Q: The target is an MxaD family protein: MKATVSVELSLPHSLETIWALVGPFETMQTWFPGIIDIRIEGTGIGTIRHLTMSDGAIFSDQLTQQSNHQYSYTIVAGEVPFENYLGTVSVIGDNGSSLLKYHATIDVSEENHEPSVAFLSELYTNAFGNVKGMLAKT

The starting minibinder is: SERRSIERMLEFLLSFPKDDPEARRILKEFMEEFRNDSDDDEEAAKILLSAIYAVRAARKERRERQ

Predicted starting complex, target first:
């Protein structure tokens, strides 16, 4: 079955400030917790980031779409209980604040649907909490 | 395997709550339940879900006391 996960966080920072941190596909480890190493393969659309997680697991993401304040990627390697992951990170500005968004779609079994949605939601919420903390220190 | 993927998800969640000892304690308790449970993939997914909801509930209750 198909499932969607969306997490949003309003931040009292400019679009440019937030995007400078979260927008570069190649430096995800600077803001996304639990990444202990990253290796980049390629440039532009089709770039792959090979992530080593704090437990030693390796996941590989491929950039599939990019625009000014949005990018999307797939998971091309790694053990997950779902298929056809498409993740999107974006930022939009509004009246002196900006909205940071993480959106994902997956194909998943009925049994793994709620656990997978809860996991991804928790993952993105923790990552955006870290972004908030980092930007508050500047 | 699916069970191994879920184990990695639990381990990954444990890496986040450095400043939240209650969340870390809760996740460790569910990790112990995971390791002591049968090798049933359906039970593994239920343990992960229960762990996430327990952390959310603890965080909500803490915010409401402040």
């Amino acid at each position: 079955m198909k499932a969607t996960v969306s997490v949003e966080l309003s931040l009292p920072h400019s679009l440019e400030t937030i995007w400078a941190l979260v927008g570069p596909f190649e430096t995800m480890q600077t803001w996304f917790p639990g990444i202990i190493d990253i290796r980049i393969e390629g440039t532009g659309i089709g770039t792959i980031r090979h992530l080593t997680m704090s437990d030693g697991a390796i996941f590989s993401d491929q950039l599939t779409q990019q625009s000014n304040h949005q990018y999307s990627y797939t998971i091309v390697a790694g053990e997950v209980p779902f298929e056809n992951y498409l993740g999107t990170v974006s930022v939009i500005g509004d009246n002196g604040s900006s909205l940071l968004k993480y959106h994902a779609t997956i194909d998943v079994s009925e049994e793994n649907h709620e656990p997978s949605v809860a996991f991804l939601s928790e993952l993105y919420t923790n990552a955006f909490g870290n972004v908030k903390g980092m930007l508050a220190k500047t | 395997s699916e069970r191994r993927s879920i184990e990695r998800m639990l381990e990954f969640l444990l890496s986040f709550p450095k400043d939240d000892p209650e969340a870390r304690r809760i996740l460790k308790e569910f990790m112990e339940e995971f390791r002591n449970d049968s090798d049933d993939d359906e039970e593994a997914a239920k343990i992960l879900l229960s762990a996430i909801y327990a952390v959310r509930a603890a965080r909500k209750e803490r915010r409401e006391r402040q």

A: Every structure and every effect on binding here is computed, not measured.

Q: In the binder's first helix, M9 rests against target P81, F82 and F119. What does M9→F do?

A: It brings a predicted loss, and the mutant cannot be placed reliably. A rigid ring may fit poorly among its present neighbours.

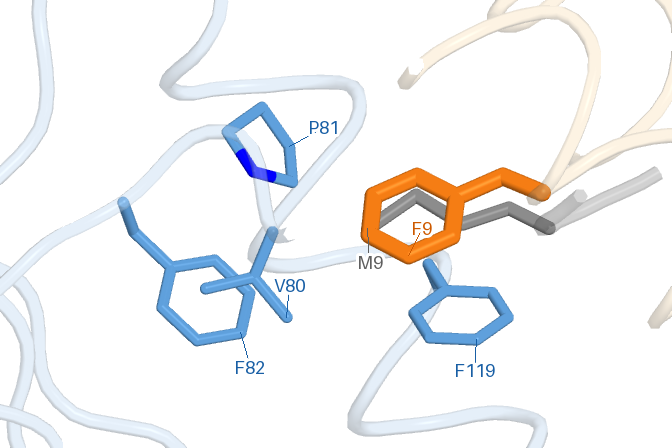
M9→F, with the old side chain gray, the new one orange, and target V80, P81, F82 and F119 blue. Each close-up shows one of several predicted models, with close polar atoms joined by dashes; the text goes by what most predictions agree on, which may be fewer bonds.

Q: And L49→P, in the third helix, where leucine contacts target E114 and P115?

A: It is predicted to be deleterious, so the start remains the working design. No dependable binding mode emerges, perhaps because proline disrupts the helix.

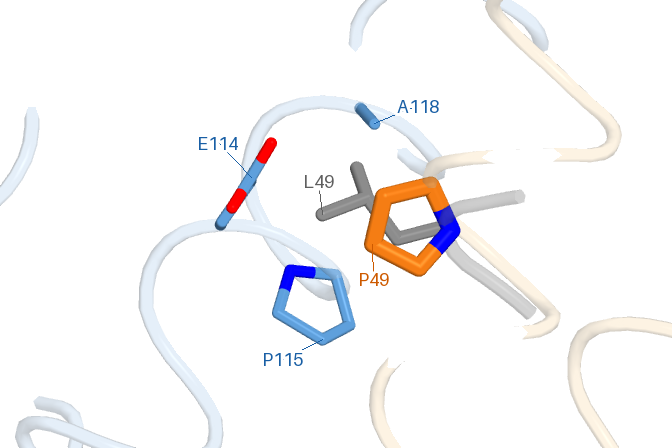
L49→P beside target E114, P115 and A118.

Q: What about E2→V + E11→R + F16→T + L48→F? E2 hydrogen-bonds to target N112, E11 lies near target D55, F16 contacts target P33, L123 and N126, and L48 grazes target P115.

A: A predicted gain makes this the working design. F48 covers target P115 and F119, V2 touches target N112, and T16 keeps only target P33. R11 removes a like-charge pairing with target D55. That relief and the aromatic packing may help, but no mutation is isolated.

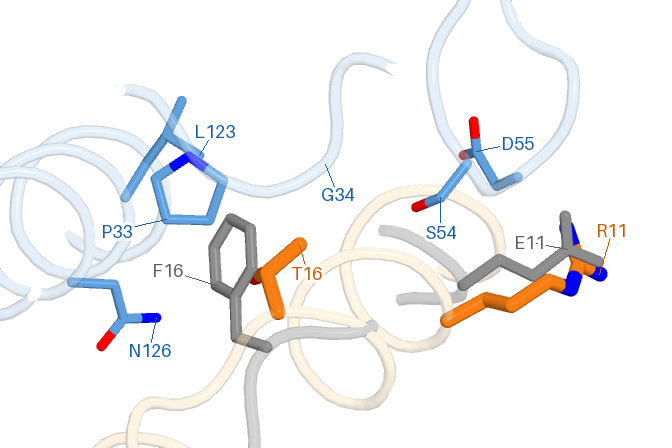
F16→T and E11→R near target P33, D55, L123 and N126.

Q: Binder M9 now touches target P81 and F119. How does M9→A fare?

A: The predicted loss is large, with no trustworthy placement. Alanine is probably too short to fill this hydrophobic patch.

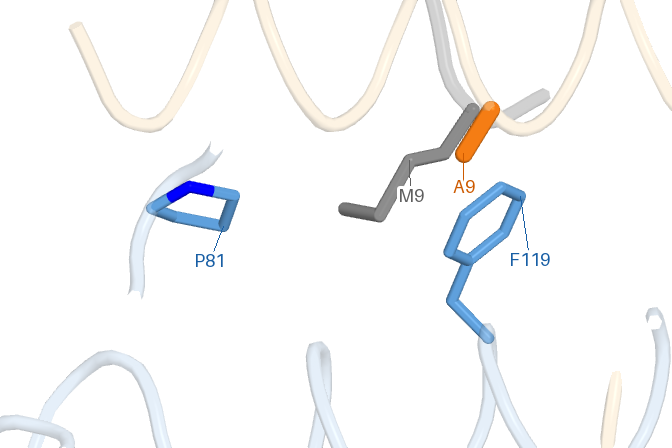
M9→A with target P81 and F119.

Q: And T16→L + K18→R + E42→Y + F48→E? T16 touches target P33, loop residue K18 has no steady partner, E42 skims target E111, and F48 covers target P115 and F119.

A: This is predicted to be strongly deleterious, and the complex is uncertain. Putting a charge against a nonpolar surface makes F48→E a suspect, though the others may contribute.

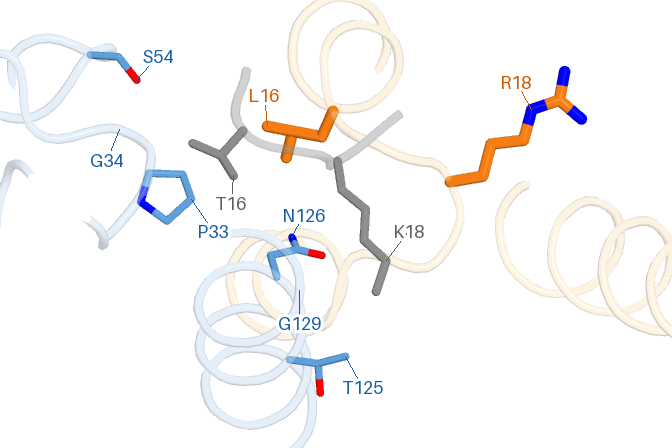
T16→L and K18→R, overlaid on the earlier pose, near target P33, T125 and N126.

Q: What of A45→S, where the third helix just reaches target P115?

A: It is predicted to be beneficial and is kept. Serine only brushes target E111 and P115, while binder S15 gains hydrogen bonds to target S54 and D55, so the effect may be indirect.

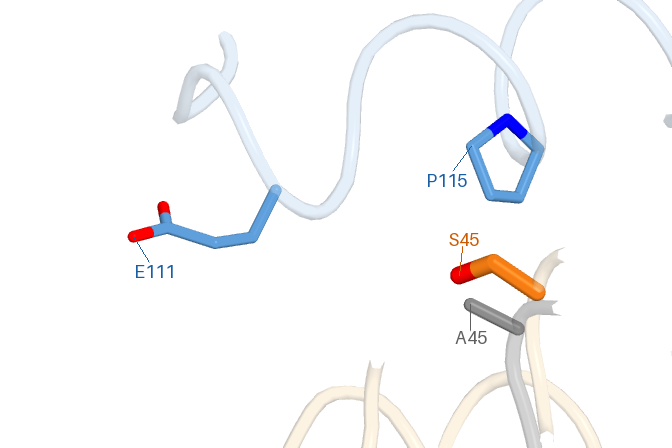
A45→S beside target E111 and P115.

Q: How about R8→E + S15→K + S45→N + L49→Y? Besides those serine contacts, R8 forms a salt bridge with target E79, and L49 touches target E114.

A: A large predicted loss follows, without a credible pose. Glutamate could repel target E79, but the blame cannot be divided.

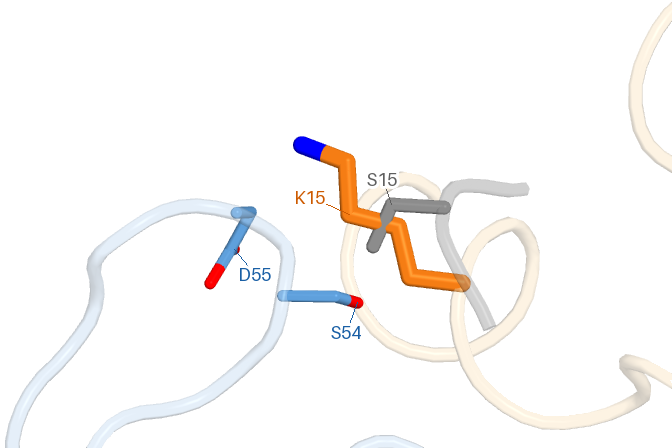
S15→K with target S54 and D55.

Q: In the first helix, S5 sits against target P81. What does S5→N do?

A: It gives a predicted gain and joins the working design. Asparagine keeps that contact and hydrogen-bonds to target N112, probably thanks to its longer reach.

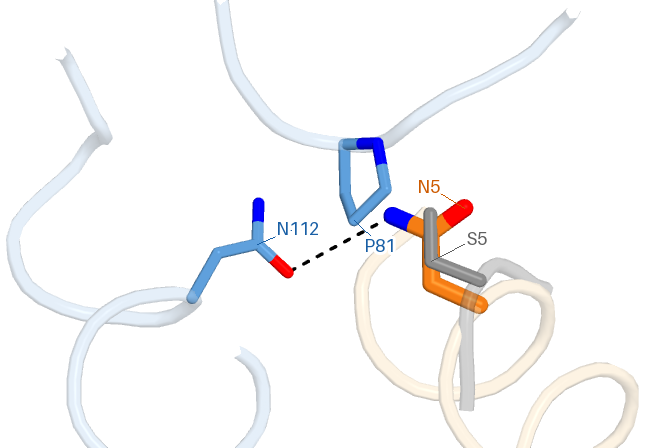
S5→N with target P81 and N112.

Q: And R63→E, at a third-helix position with no steady target contact?

A: This is predicted to be beneficial and carries forward. Glutamate has no steady partner either. Binder R59 now touches target T125, but the contacts offer no clear explanation.

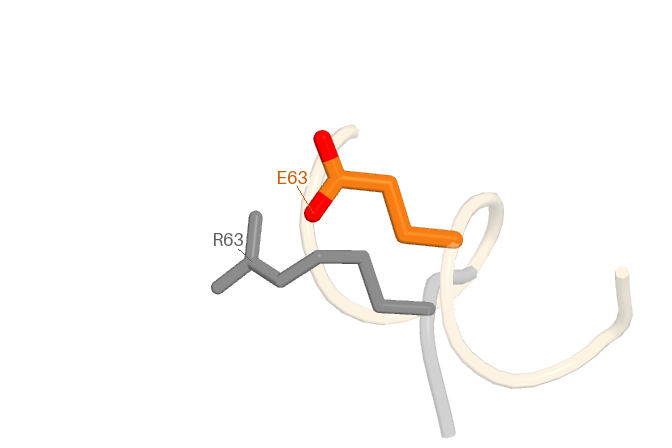
R63→E, with no target residue close enough to draw.

Q: What about M9→F + F12→A + S15→G + I52→V? M9 contacts target P81, P115 and F119, and F12 meets target M53, D55, F119 and L123. S15 engages target S54 and D55, and I52 touches target A118 and E122.

A: Together they yield a predicted gain, and all are kept. F9 adds target S116, A12 retains only target F119, G15 loses its contacts, and V52 keeps the same partners. Since M9→F alone is deleterious in the starting design, smaller neighbours may make room for the ring, though earlier mutations could also matter.

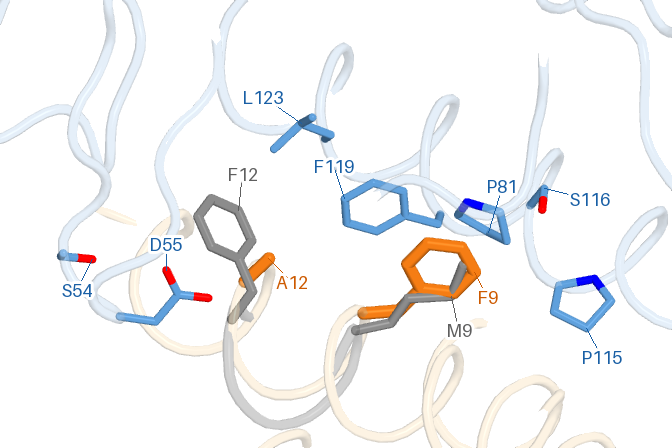
M9→F and F12→A among target P81, P115, S116, F119 and L123.

Q: Binder L49 still leans on target E114. How does L49→V fare?

A: It shows a predicted loss. Valine keeps that contact, so the cause is unclear, although its branching near the backbone suits helices less well.

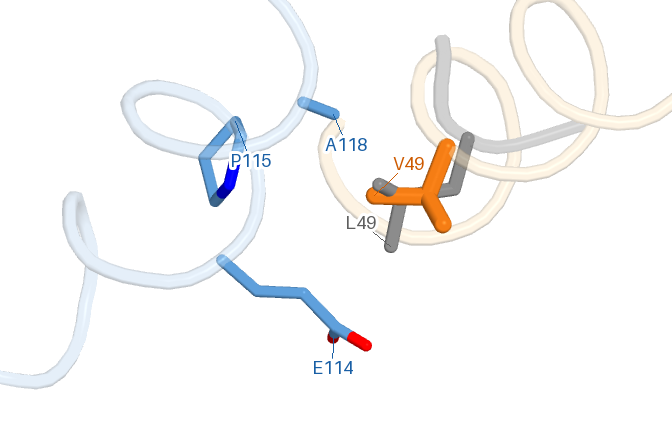
L49→V beside target E114, P115 and A118.

Q: And A12→F + K18→F + D19→Q + V52→A? A12 touches target F119, K18 grazes target N130, loop residue D19 has no steady partner, and V52 meets target A118 and E122.

A: The predicted loss is large. The binder shifts: F12 reaches target M53, A57, F59 and L123, both loop residues meet target N126, and A52 moves to target P115 and F119. Binder N5 loses its hydrogen bond. The restored ring may crowd binder F9.

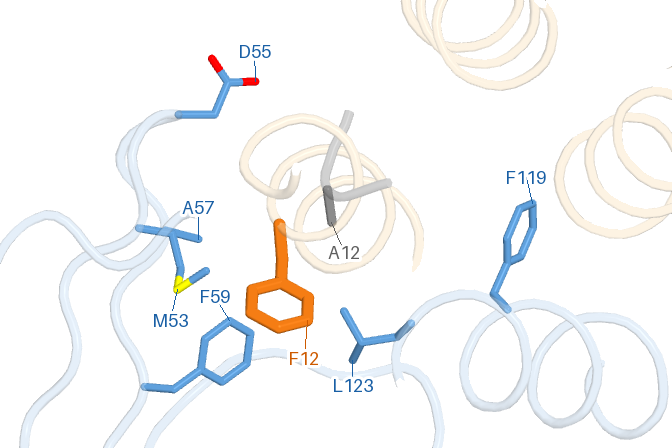
A12→F among target M53, A57, F59, F119 and L123.

Q: What of A12→N + F48→Y + L49→R + R59→H? A12 and F48 share target F119, F48 also covers target P115, and L49 touches target E114. R59 pairs with target E122 and hydrogen-bonds to target N126.

A: The mutant is predicted to be strongly deleterious, and its placement is unresolved. Added polarity at nonpolar contacts and removal of a salt bridge are plausible causes.

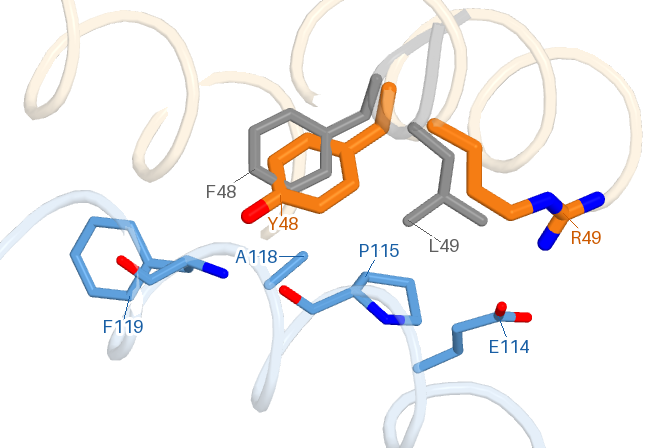
F48→Y and L49→R, overlaid on the earlier pose, near target E114, P115 and F119.

Q: And N5→A + R8→F + K18→A + R59→L? N5 bonds to target N112, R8 and R59 pair with target E79 and E122 respectively, and K18 skims target N130.

A: That is a predicted loss. F8 lies against target V80, P81 and F119, but both salt bridges and the bond to target N112 disappear. The new packing apparently cannot compensate.

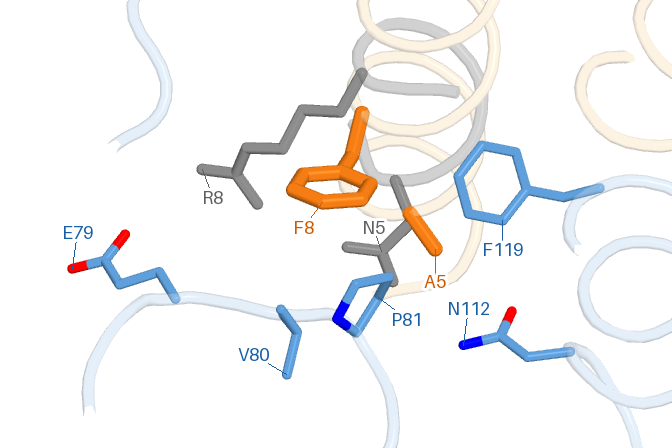
R8→F and N5→A with target E79, V80, P81, N112 and F119.

Q: How about N5→S + R8→E + L13→R + P17→Y? N5 and R8 have those same partners, L13 contacts target F119, E122 and L123, and loop residue P17 brushes target N126.

A: A large loss is predicted, with no reliable structure. Charge in place of the hydrophobic leucine, or repulsion from target E79, could explain it.

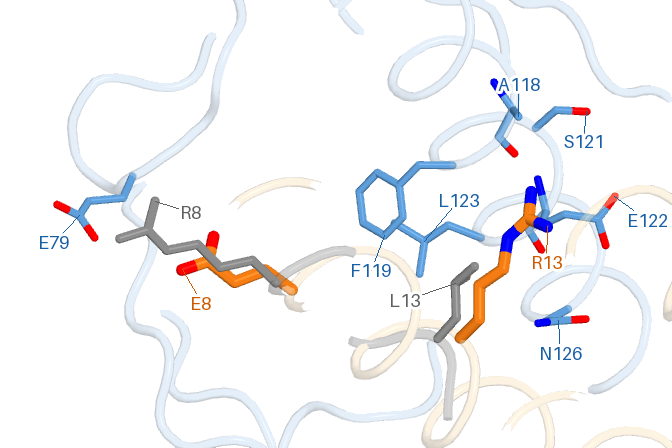
L13→R and R8→E, overlaid on the earlier pose, near target E79, F119, E122 and L123.

Q: In the first helix, I6 rests on target P115. What does I6→F do?

A: It is predicted to be strongly deleterious. The ring keeps that contact, but binder N5 loses its bond to target N112, and binder R8 its packing against target E79. The bulk may displace these neighbours.

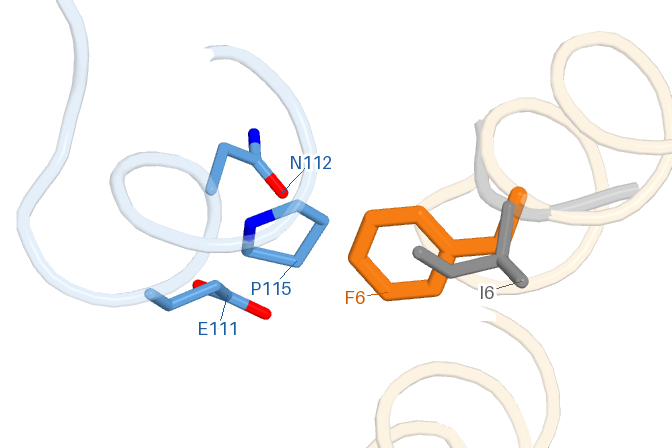
I6→F near target E111, N112 and P115.

Q: And I6→L, at that same contact with target P115?

A: It gives a predicted loss, smaller than phenylalanine's. The contact survives, but the bond to target N112 again disappears. Leucine matches isoleucine in size, so shape seems to matter.

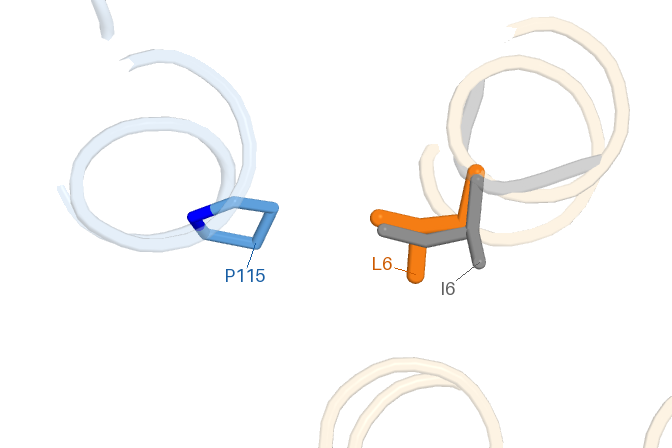
I6→L beside target P115.

Q: Which design is best overall?

A: The working design carrying E2→V + S5→N + M9→F + E11→R + F12→A + S15→G + F16→T + A45→S + L48→F + I52→V + R63→E. It has a confidently modelled interface and a large predicted gain over the start.

Its sequence is: SVRRNIERFLRALLGTPKDDPEARRILKEFMEEFRNDSDDDEEASKIFLSAVYAVRAARKEREERQ

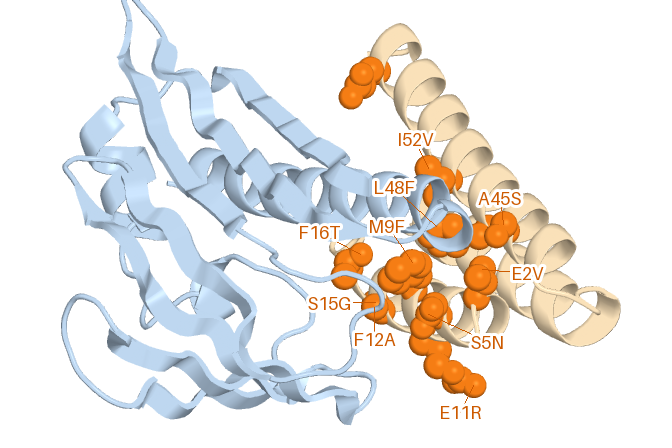
The final complex, with the target pale blue, the binder pale orange and changed side chains as orange spheres.

Q: What does this target want from a binder?

A: The predictions favor hydrophobic cover over target P81, P115, A118, F119 and L123, supplied by binder I6, F9, L13, F48 and V52. They prefer isoleucine at position 6, leucine at 49 against target E114, and a ring at 9 accompanied by a small residue at 12.

Around that core they favor polar partners: binder N5 for target N112, binder T16 for target N126, and arginines at 8, 56 and 59 for target E79 and E122. Of these, only N5 is supported by a single mutation.

They disfavor alanine at 9, leucine or phenylalanine at 6, and proline or valine at 49. Less certainly, the combined mutants argue against charges in the core and an acid facing target E79.